# Reviewing a minibinder against a DUF4326 domain-containing protein

The binder covers a target surface made mostly of loops, edged by a little helix and strand, where aromatic side chains lie among arginines, lysines and histidines. The target is a DUF4326 domain-containing protein, or possibly one domain of it, and the binder is a helical miniprotein of 89 residues.

Target sequence: MIFAGLARQCTHYCGRPNYYAGVGKDLSVLGNPFHMEHSLDRDRVCDEYENYFFRSLELDPEFAMAVNTIIEDYRNSNGKHIVLGCFCKPKKRCHCDTIVNYVKSVVDGESVNG

Starting binder: QSLEEVLKVVDPLAEELMDILESNDSDEVDQGWLVIEALGNIIYYYKKGREPSFTLAEKGIEFMAKNPTPLNKRIVAIAKEMLSLLKQV

Predicted starting complex, target first:
């Protein structure tokens, strides 16, 4: 499975560079550059990130490589969980949702053939 | 005061704060996670030899303090102590 989780207990850290990030792979290039000063900003910054994500995937090779790392690790997960870490509570909307949905669309779209 | 000495006190406080946030399935903890992120960002910049900004942590703590439920008061108290210590670096 692939899902968003807590930064200190993740396999892939996808937040902005941070001392309290866990020991997972550091993919902080995927961090949301749209700052959430308080929780009321959540929907706005996640909407802005969705547009930013697809632009960056096309225009930024380092960003694209980080997304591809997640795609490959999910393909090869062999039943293990891929946990994308950020400082958003897992049940709340966060920018990692955009990444999860995209990675699922690529990898699970491939397996639909079988 | 050195970052290493400050972190000896700050790191246990961060652990306590994150344990509180994980133990409570309440919307009240949402802002607490953003405050932890802001504090961790301050430490990240100190470790890079760069000047951090305290603004996001200050604003997050202030936002929580405006709704002083028992849970928010606990979170704010820990976060304020962490921020105060980090400002001494």
């Amino acid at each position: 499975m692939i899902f968003a989780g807590l930064a200190r207990q993740c396999t892939h850290y996808c937040g902005r560079p941070n001392y309290y990030a866990g020991v997972g792979k550091d993919l902080s290039v995927l961090g949301n550059p749209f700052h959430m000063e308080h929780s009321l900003d959540r929907d706005r910054v996640c909407d802005e990130y969705e547009n930013y994500f697809f632009r960056s995937l096309e225009l930024d090779p380092e960003f694209a490589m980080a997304v591809n790392t997640i795609i490959e690790d999910y393909r090869n997960s062999n039943g293990k969980h891929i946990v994308l870490g950020c400082f958003c509570k897992p049940k709340k909307r966060c920018h990692c949702d955009t990444i999860v949905n995209y990675v699922k669309s690529v990898v699970d779209g491939e397996s639909v053939n079988g | 005061q050195s970052l290493e000495e400050v972190l000896k006190v700050v790191d246990p406080l961060a652990e306590e704060l994150m344990d509180i946030l994980e133990s409570n399935d309440s919307d009240e903890v949402d802002q607490g996670w953003l405050v932890i992120e802001a504090l961790g960002n301050i430490i990240y910049y100190y470790k890079k030899g760069r000047e951090p900004s305290f603004t996001l942590a200050e604003k997050g703590i202030e936002f929580m303090a405006k709704n002083p439920t028992p849970l928010n008061k606990r979170i704010v108290a820990i976060a304020k102590e962490m921020l105060s210590l980090l400002k001494q670096v």

All structures and binding effects here are computed, and none has been checked by experiment. Each trial mutates the working design, meaning the best binder so far, and is compared with it.

## Trial 1: N41I

N41I is predicted to leave binding about the same. The binder's Asn41, on helix 2, only grazes target Arg16, Pro17 and Asn18, and isoleucine grazes the last two. Neither side chain engages firmly, which may explain the tolerance for a hydrophobic replacement. Asn41 stays.

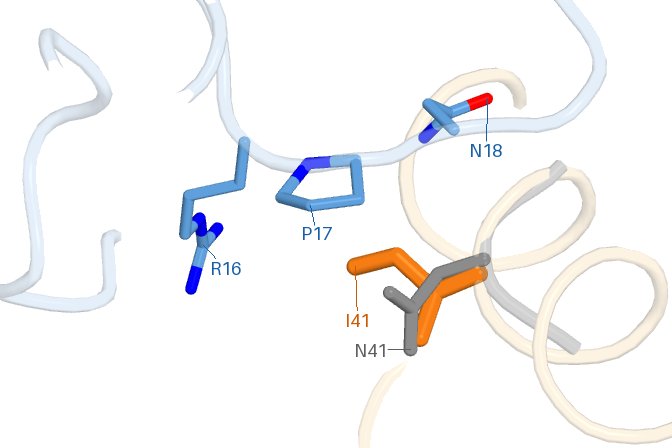
N41I beside target Arg16, Pro17 and Asn18, with the old side chain in gray, the new one in orange and target residues in blue. Here and below, any dashes link polar atoms that lie close in one sampled model; the description keeps to bonds found in a majority of the models.

## Trial 2: M18F

If tested, M18F should come out ahead of the working design. On binder helix 1, Met18 rests against target Arg8 and Tyr20; phenylalanine keeps both and also reaches Phe87. A broad, rigid ring plausibly fills this aromatic patch better than a flexible chain. Binder Ile36 also gains contact with target Tyr20, though binder Asp19 loses its salt bridge to Arg8. M18F is carried forward.

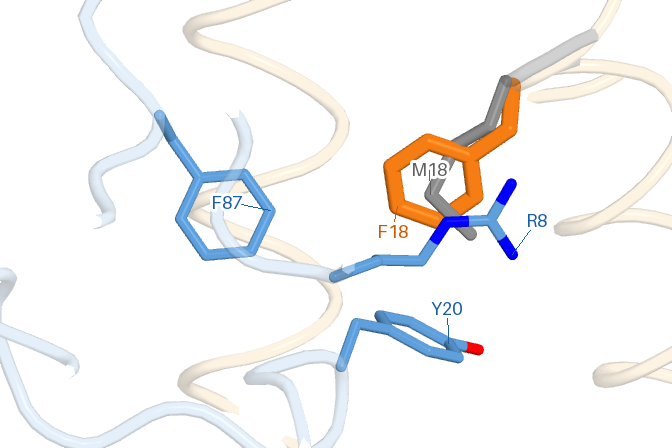
M18F with target Arg8, Tyr20 and Phe87.

## Trial 3: D30T/E37M

The modelled interface with D30T/E37M is likely weaker than the working design's. Both mutations remove acids from binder helix 2. Asp30 forms salt bridges with target Arg42, Lys89 and Lys92, which threonine merely brushes. Binder Glu37 pairs with target Arg16; methionine loses that bridge but retains the backbone hydrogen bond to Asn18 and the packing against Phe87. Lost charge pairing is a reasonable explanation, although the cost cannot be divided between the two. Neither is kept.

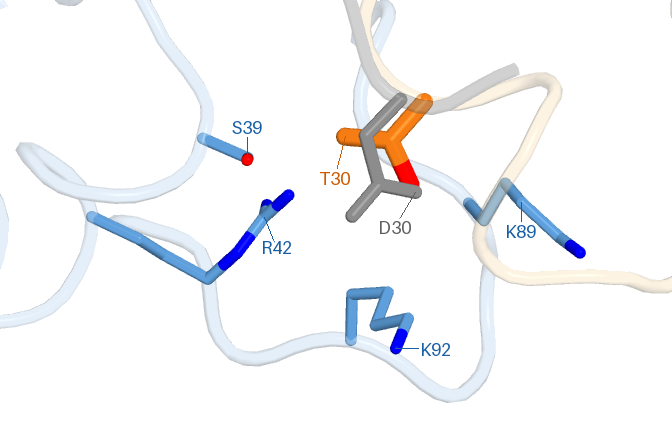
D30T with target Ser39, Arg42, Lys89 and Lys92.

## Trial 4: F18V/F63L

F18V/F63L is expected to make the binder hold the target less well. Valine at binder position 18 still meets target Arg8 but falls short of Tyr20 and Phe87. On binder helix 3, Leu63 lies against target His38, as Phe63 does. The visible loss is at position 18, though the leucine may contribute too. Both phenylalanines remain.

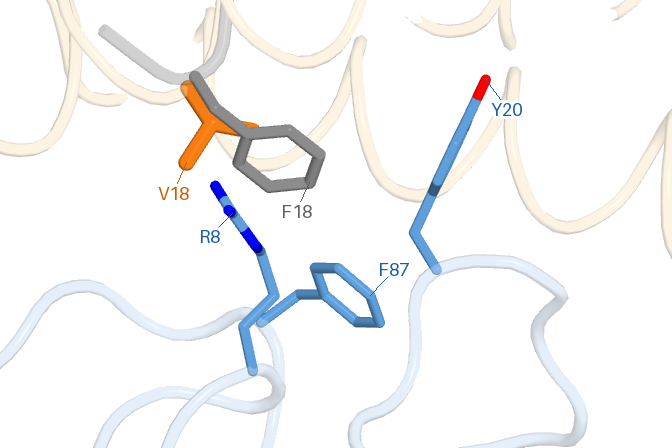
F18V with target Arg8, Tyr20 and Phe87.

## Trial 5: V10F/E37M

In a test, V10F/E37M would be expected to trail the working design. Binder position 10, on helix 1, hardly reaches target Tyr20 as either valine or phenylalanine, while Met37 again gives up the salt bridge to target Arg16. Binder Leu7 and Asp11 also lose their hold on target Tyr19, and binder Phe18 leaves Phe87. Two setbacks involving E37M suggest that the acid matters, but neither isolates it. The pair is dropped.

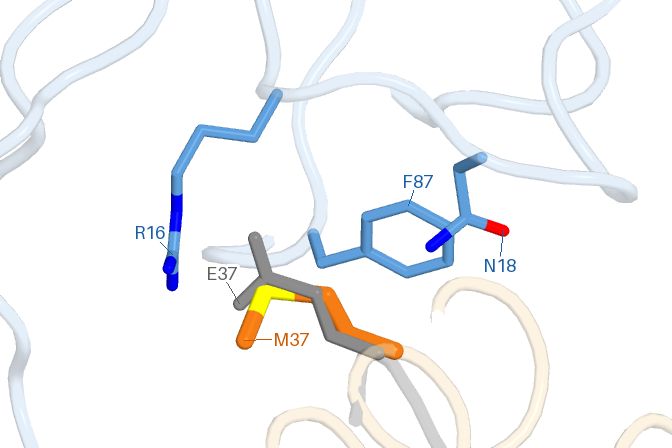
E37M with target Arg16, Asn18 and Phe87.

## Trial 6: K47E

The predicted interface with K47E is about as good as the working design's. Lysine and glutamate at this position on binder helix 2 both lean on target Tyr19. The contact probably uses the side chain's hydrocarbon stem, so reversing the charge at its tip matters little. Lys47 is retained.

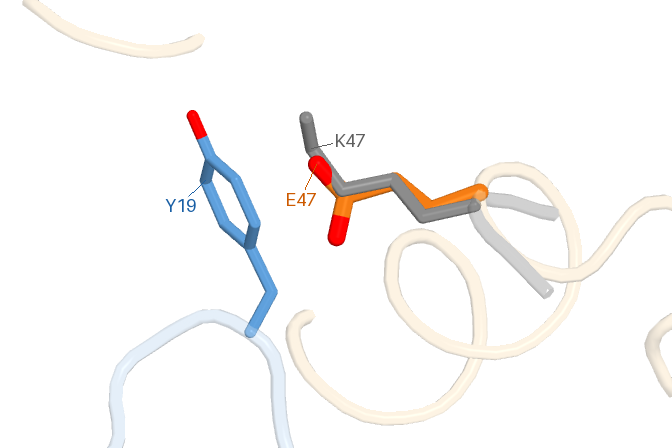
K47E beside target Tyr19.

## Trial 7: Q31D

Q31D makes no clear difference to predicted binding. Gln31, on binder helix 2, hydrogen-bonds to the backbone of target Glu37 and Ser39 and lies against His38. The shorter aspartate gives up the Glu37 bond and keeps the others, adding packing and a hydrogen bond with the Ser39 side chain. The exchange appears roughly even, and the working design is unchanged.

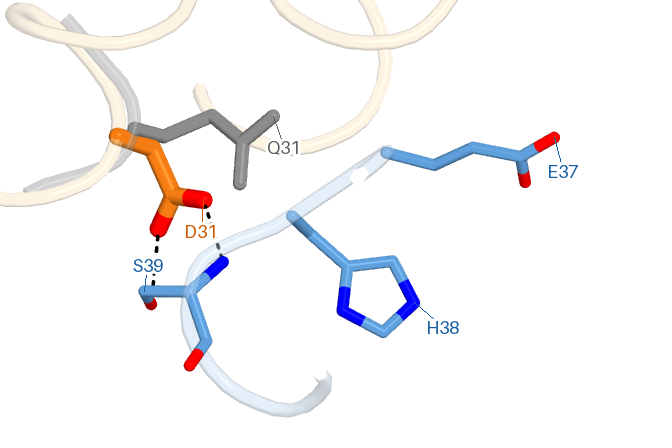
Q31D with target Glu37, His38 and Ser39.

## Trial 8: G40N

If tested, G40N should fall far behind the working design. Gly40, on binder helix 2, makes a backbone-to-backbone hydrogen bond with target Tyr19. With asparagine there, modelling finds no reliable bound arrangement, so no new contacts can be described. The likely reason is steric: glycine lets the two backbones approach closely, leaving little room for a side chain. Gly40 stays.

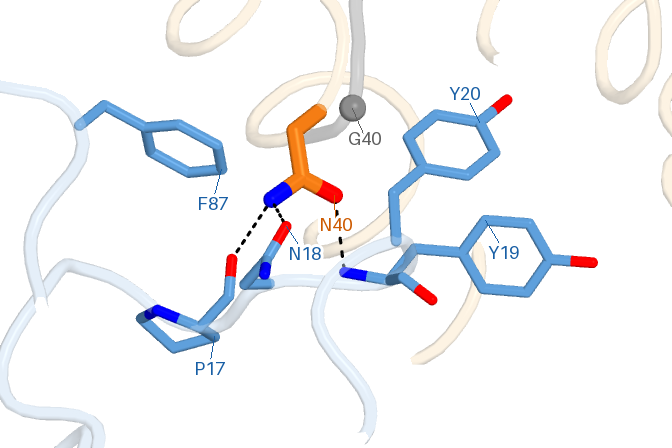
G40N with target Pro17, Asn18, Tyr19, Tyr20 and Phe87.

## Trial 9: A38N/S53D

The computed interface with A38N/S53D is likely stronger than the working design's. Ala38, on binder helix 2, has no consistent partner, whereas asparagine hydrogen-bonds to target Arg16, a natural donor for its amide oxygen. Binder loop position 53 makes no lasting contact as serine or aspartate. The new bond is the more evident explanation, but the added negative charge could also help near this basic surface. Although binder Asp25 and Ser26 lose their links to target Lys89, both mutations are carried forward.

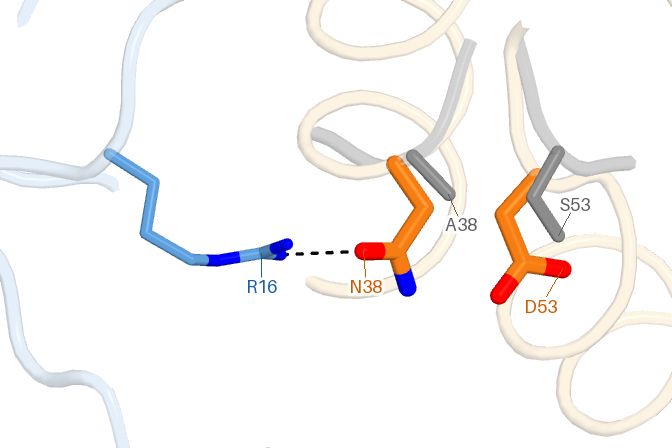
A38N/S53D with target Arg16.

## Trial 10: L7T/F63K

L7T/F63K is predicted to weaken binding. On binder helix 1, Leu7 packs against target Tyr19, which threonine scarcely reaches. Binder Lys63 trades the phenylalanine's packing on target His38 for a hydrogen bond to the target's Glu37 backbone. Binder Gln31 loses its contacts with those same two residues, while Asp30 gains a salt bridge to target Arg42. The polar gains apparently do not repay the losses, and both mutations are set aside.

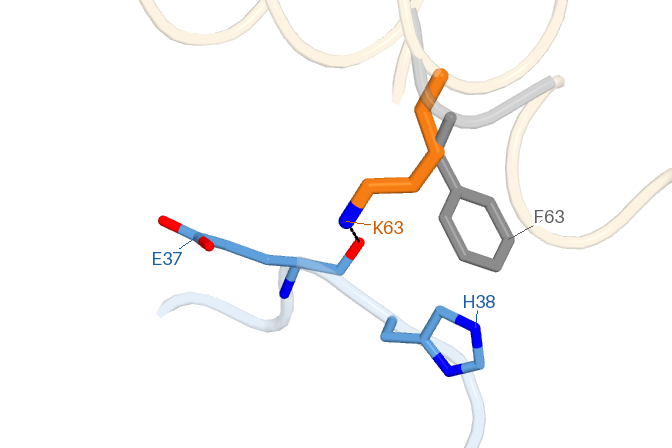
F63K with target Glu37 and His38.

## Trial 11: Q31D

Tested on the present working design, Q31D should come out ahead. Binder Asp31 concentrates on target Ser39, packing against it and hydrogen-bonding to both backbone and side chain, while the glutamine's contacts with target Glu37 and His38 disappear. A short carboxylate suits a serine's hydroxyl and backbone NH. However, those bonds also form in trial 7, before A38N/S53D, and the contacts do not explain the different result. Q31D is carried forward.

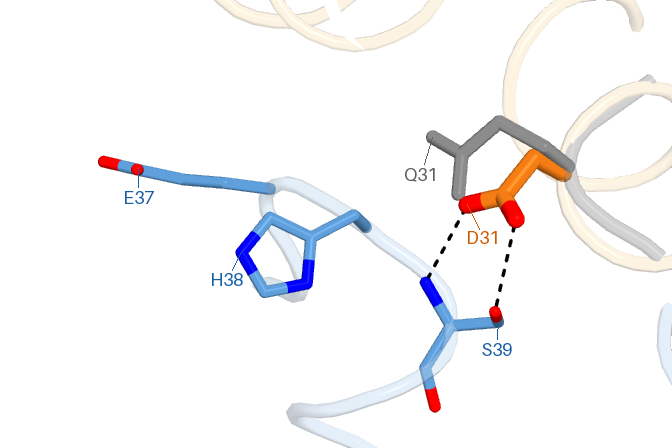
Q31D with target Glu37, His38 and Ser39.

## Trial 12: E15R/K59Y

The modelled interface with E15R/K59Y is likely poorer than the working design's. Glu15, on binder helix 1, forms a salt bridge with target Arg8; arginine brings a like charge and finds no stable partner. On binder helix 3, Lys59 pairs with target Glu37, whereas tyrosine only packs against Glu37 and His38. Binder Phe63 also loses touch with target Leu40. Either broken charge pair could be responsible, and neither mutation is kept.

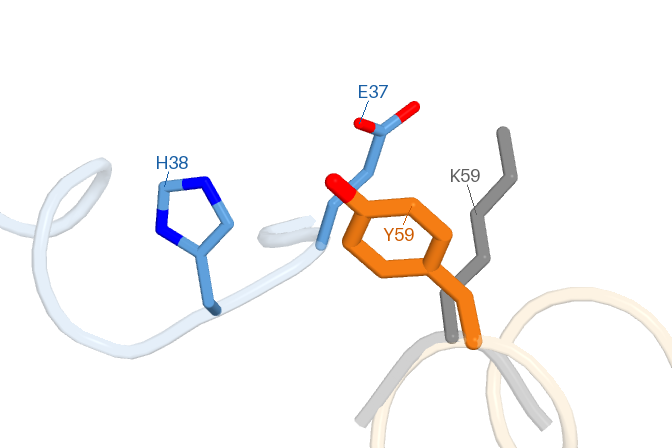
K59Y with target Glu37 and His38.

## Trial 13: Y45F

Y45F is expected to leave binding essentially unchanged. Tyr45, on binder helix 2, only skims target Pro17, and phenylalanine makes no persistent contact. The hydroxyl seems to contribute little at this fringe position. Tyr45 remains.

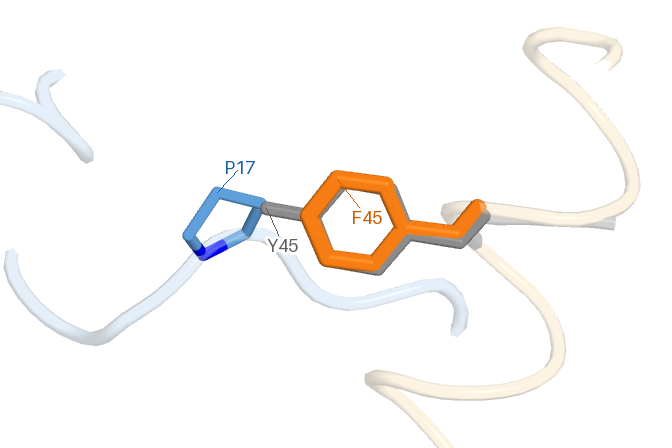
Y45F near target Pro17.

## Trial 14: F18E

If tested, F18E should finish behind the working design. Glutamate at binder position 18 forms a salt bridge with target Arg8 but abandons Tyr20 and Phe87. Binder Glu15 loses its own bridge to Arg8, so one charge pair simply replaces another, and binder Ile36 loses contact with Tyr20. Despite some added packing elsewhere, this single mutation suggests that covering the aromatic patch is worth more than an acid here. Phe18 stays.

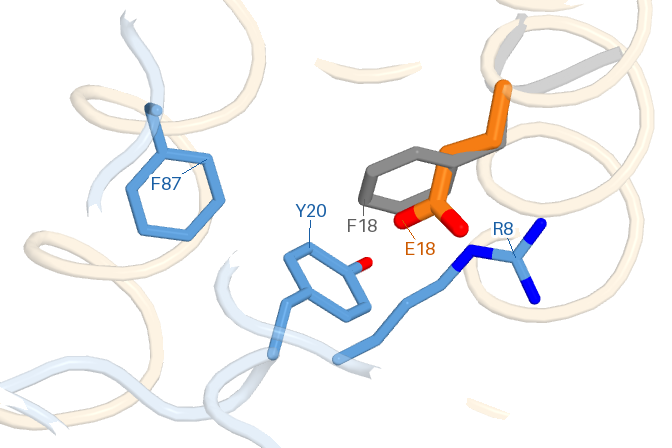
F18E with target Arg8, Tyr20 and Phe87.

## Trial 15: F18Y/L34F

The predicted interface with F18Y/L34F is much weaker than the working design's. Binder Tyr18 keeps target Arg8 and Tyr20 but loses Phe87. On binder helix 2, Phe34 meets the same target residues as Leu34: Met36, His38 and Ser39. Binder Leu56 also loses contact with target Glu37. These modest changes do not account for so large a drop; a poorly accommodated hydroxyl or crowding by the new ring is possible. Both mutations are discarded.

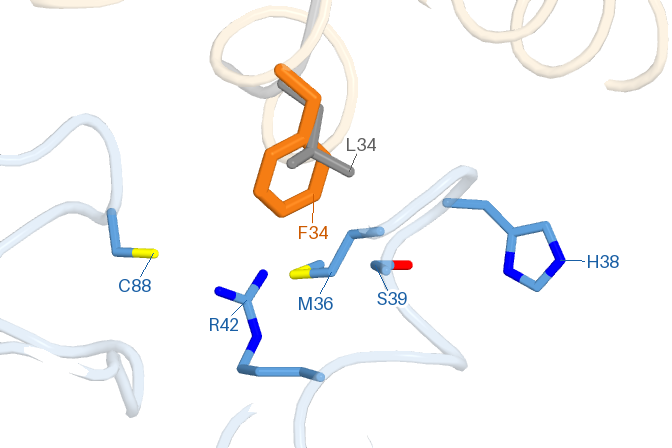
L34F with target Met36, His38, Ser39, Arg42 and Cys88.

## Trial 16: N41I/F63N

N41I/F63N is predicted to make the binder grip less well. In this working design, binder Asn41 hydrogen-bonds to the backbone of target Pro17, which isoleucine cannot do, and binder Asn38 loses its bond to Arg16 as well. Binder Asn63 keeps target His38 and gains a bond to the target's Glu37 backbone, but loses Leu40. N41I is neutral in trial 1, but Asn41 lacks that hydrogen bond there, so either mutation may be costly now. Neither is adopted.

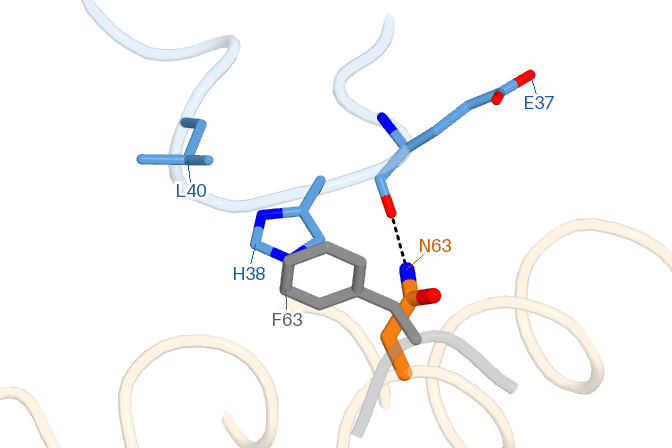
F63N with target Glu37, His38 and Leu40.

## What the target wants

The best design comes from trial 11 and carries M18F/Q31D/A38N/S53D. Its modelled interface is confident, and it is predicted to bind far better than the starting design.

Final binder: QSLEEVLKVVDPLAEELFDILESNDSDEVDDGWLVIENLGNIIYYYKKGREPDFTLAEKGIEFMAKNPTPLNKRIVAIAKEMLSLLKQV

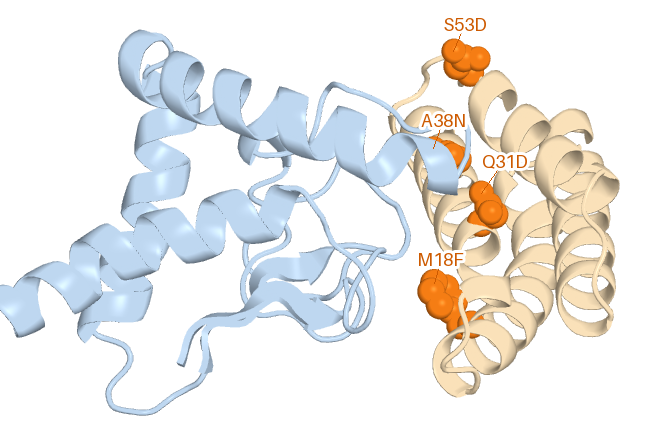
The final complex, with the target in pale blue, the binder in pale orange and side chains that differ from the start as orange spheres.

The predictions favor glycine at binder position 40, close against the backbone of target Tyr19, and phenylalanine at 18, spanning target Arg8, Tyr20 and Phe87. Binder Trp33, Ile36 and Ile43 add hydrophobic packing around these aromatics, although no trial varies them. Short polar side chains suit binder position 31, where aspartate meets target Ser39, and apparently 38, where asparagine meets Arg16 and comes paired with Asp53.

On evidence from paired mutations, the models also favor acids at binder positions 15, 30 and 37, facing target Arg8, Lys91/Lys92 and Arg16 respectively, and lysine at 59, facing target Glu37. Binder Leu34 and Phe63 are best left packed around target His38, and Asn41 bonded to Pro17. Positions 45 and 47 tolerate the changes tried.

The predictions argue against adding a side chain at binder position 40, putting a small or acidic residue at 18, combining Tyr18 with Phe34, or giving up established salt bridges for packing alone.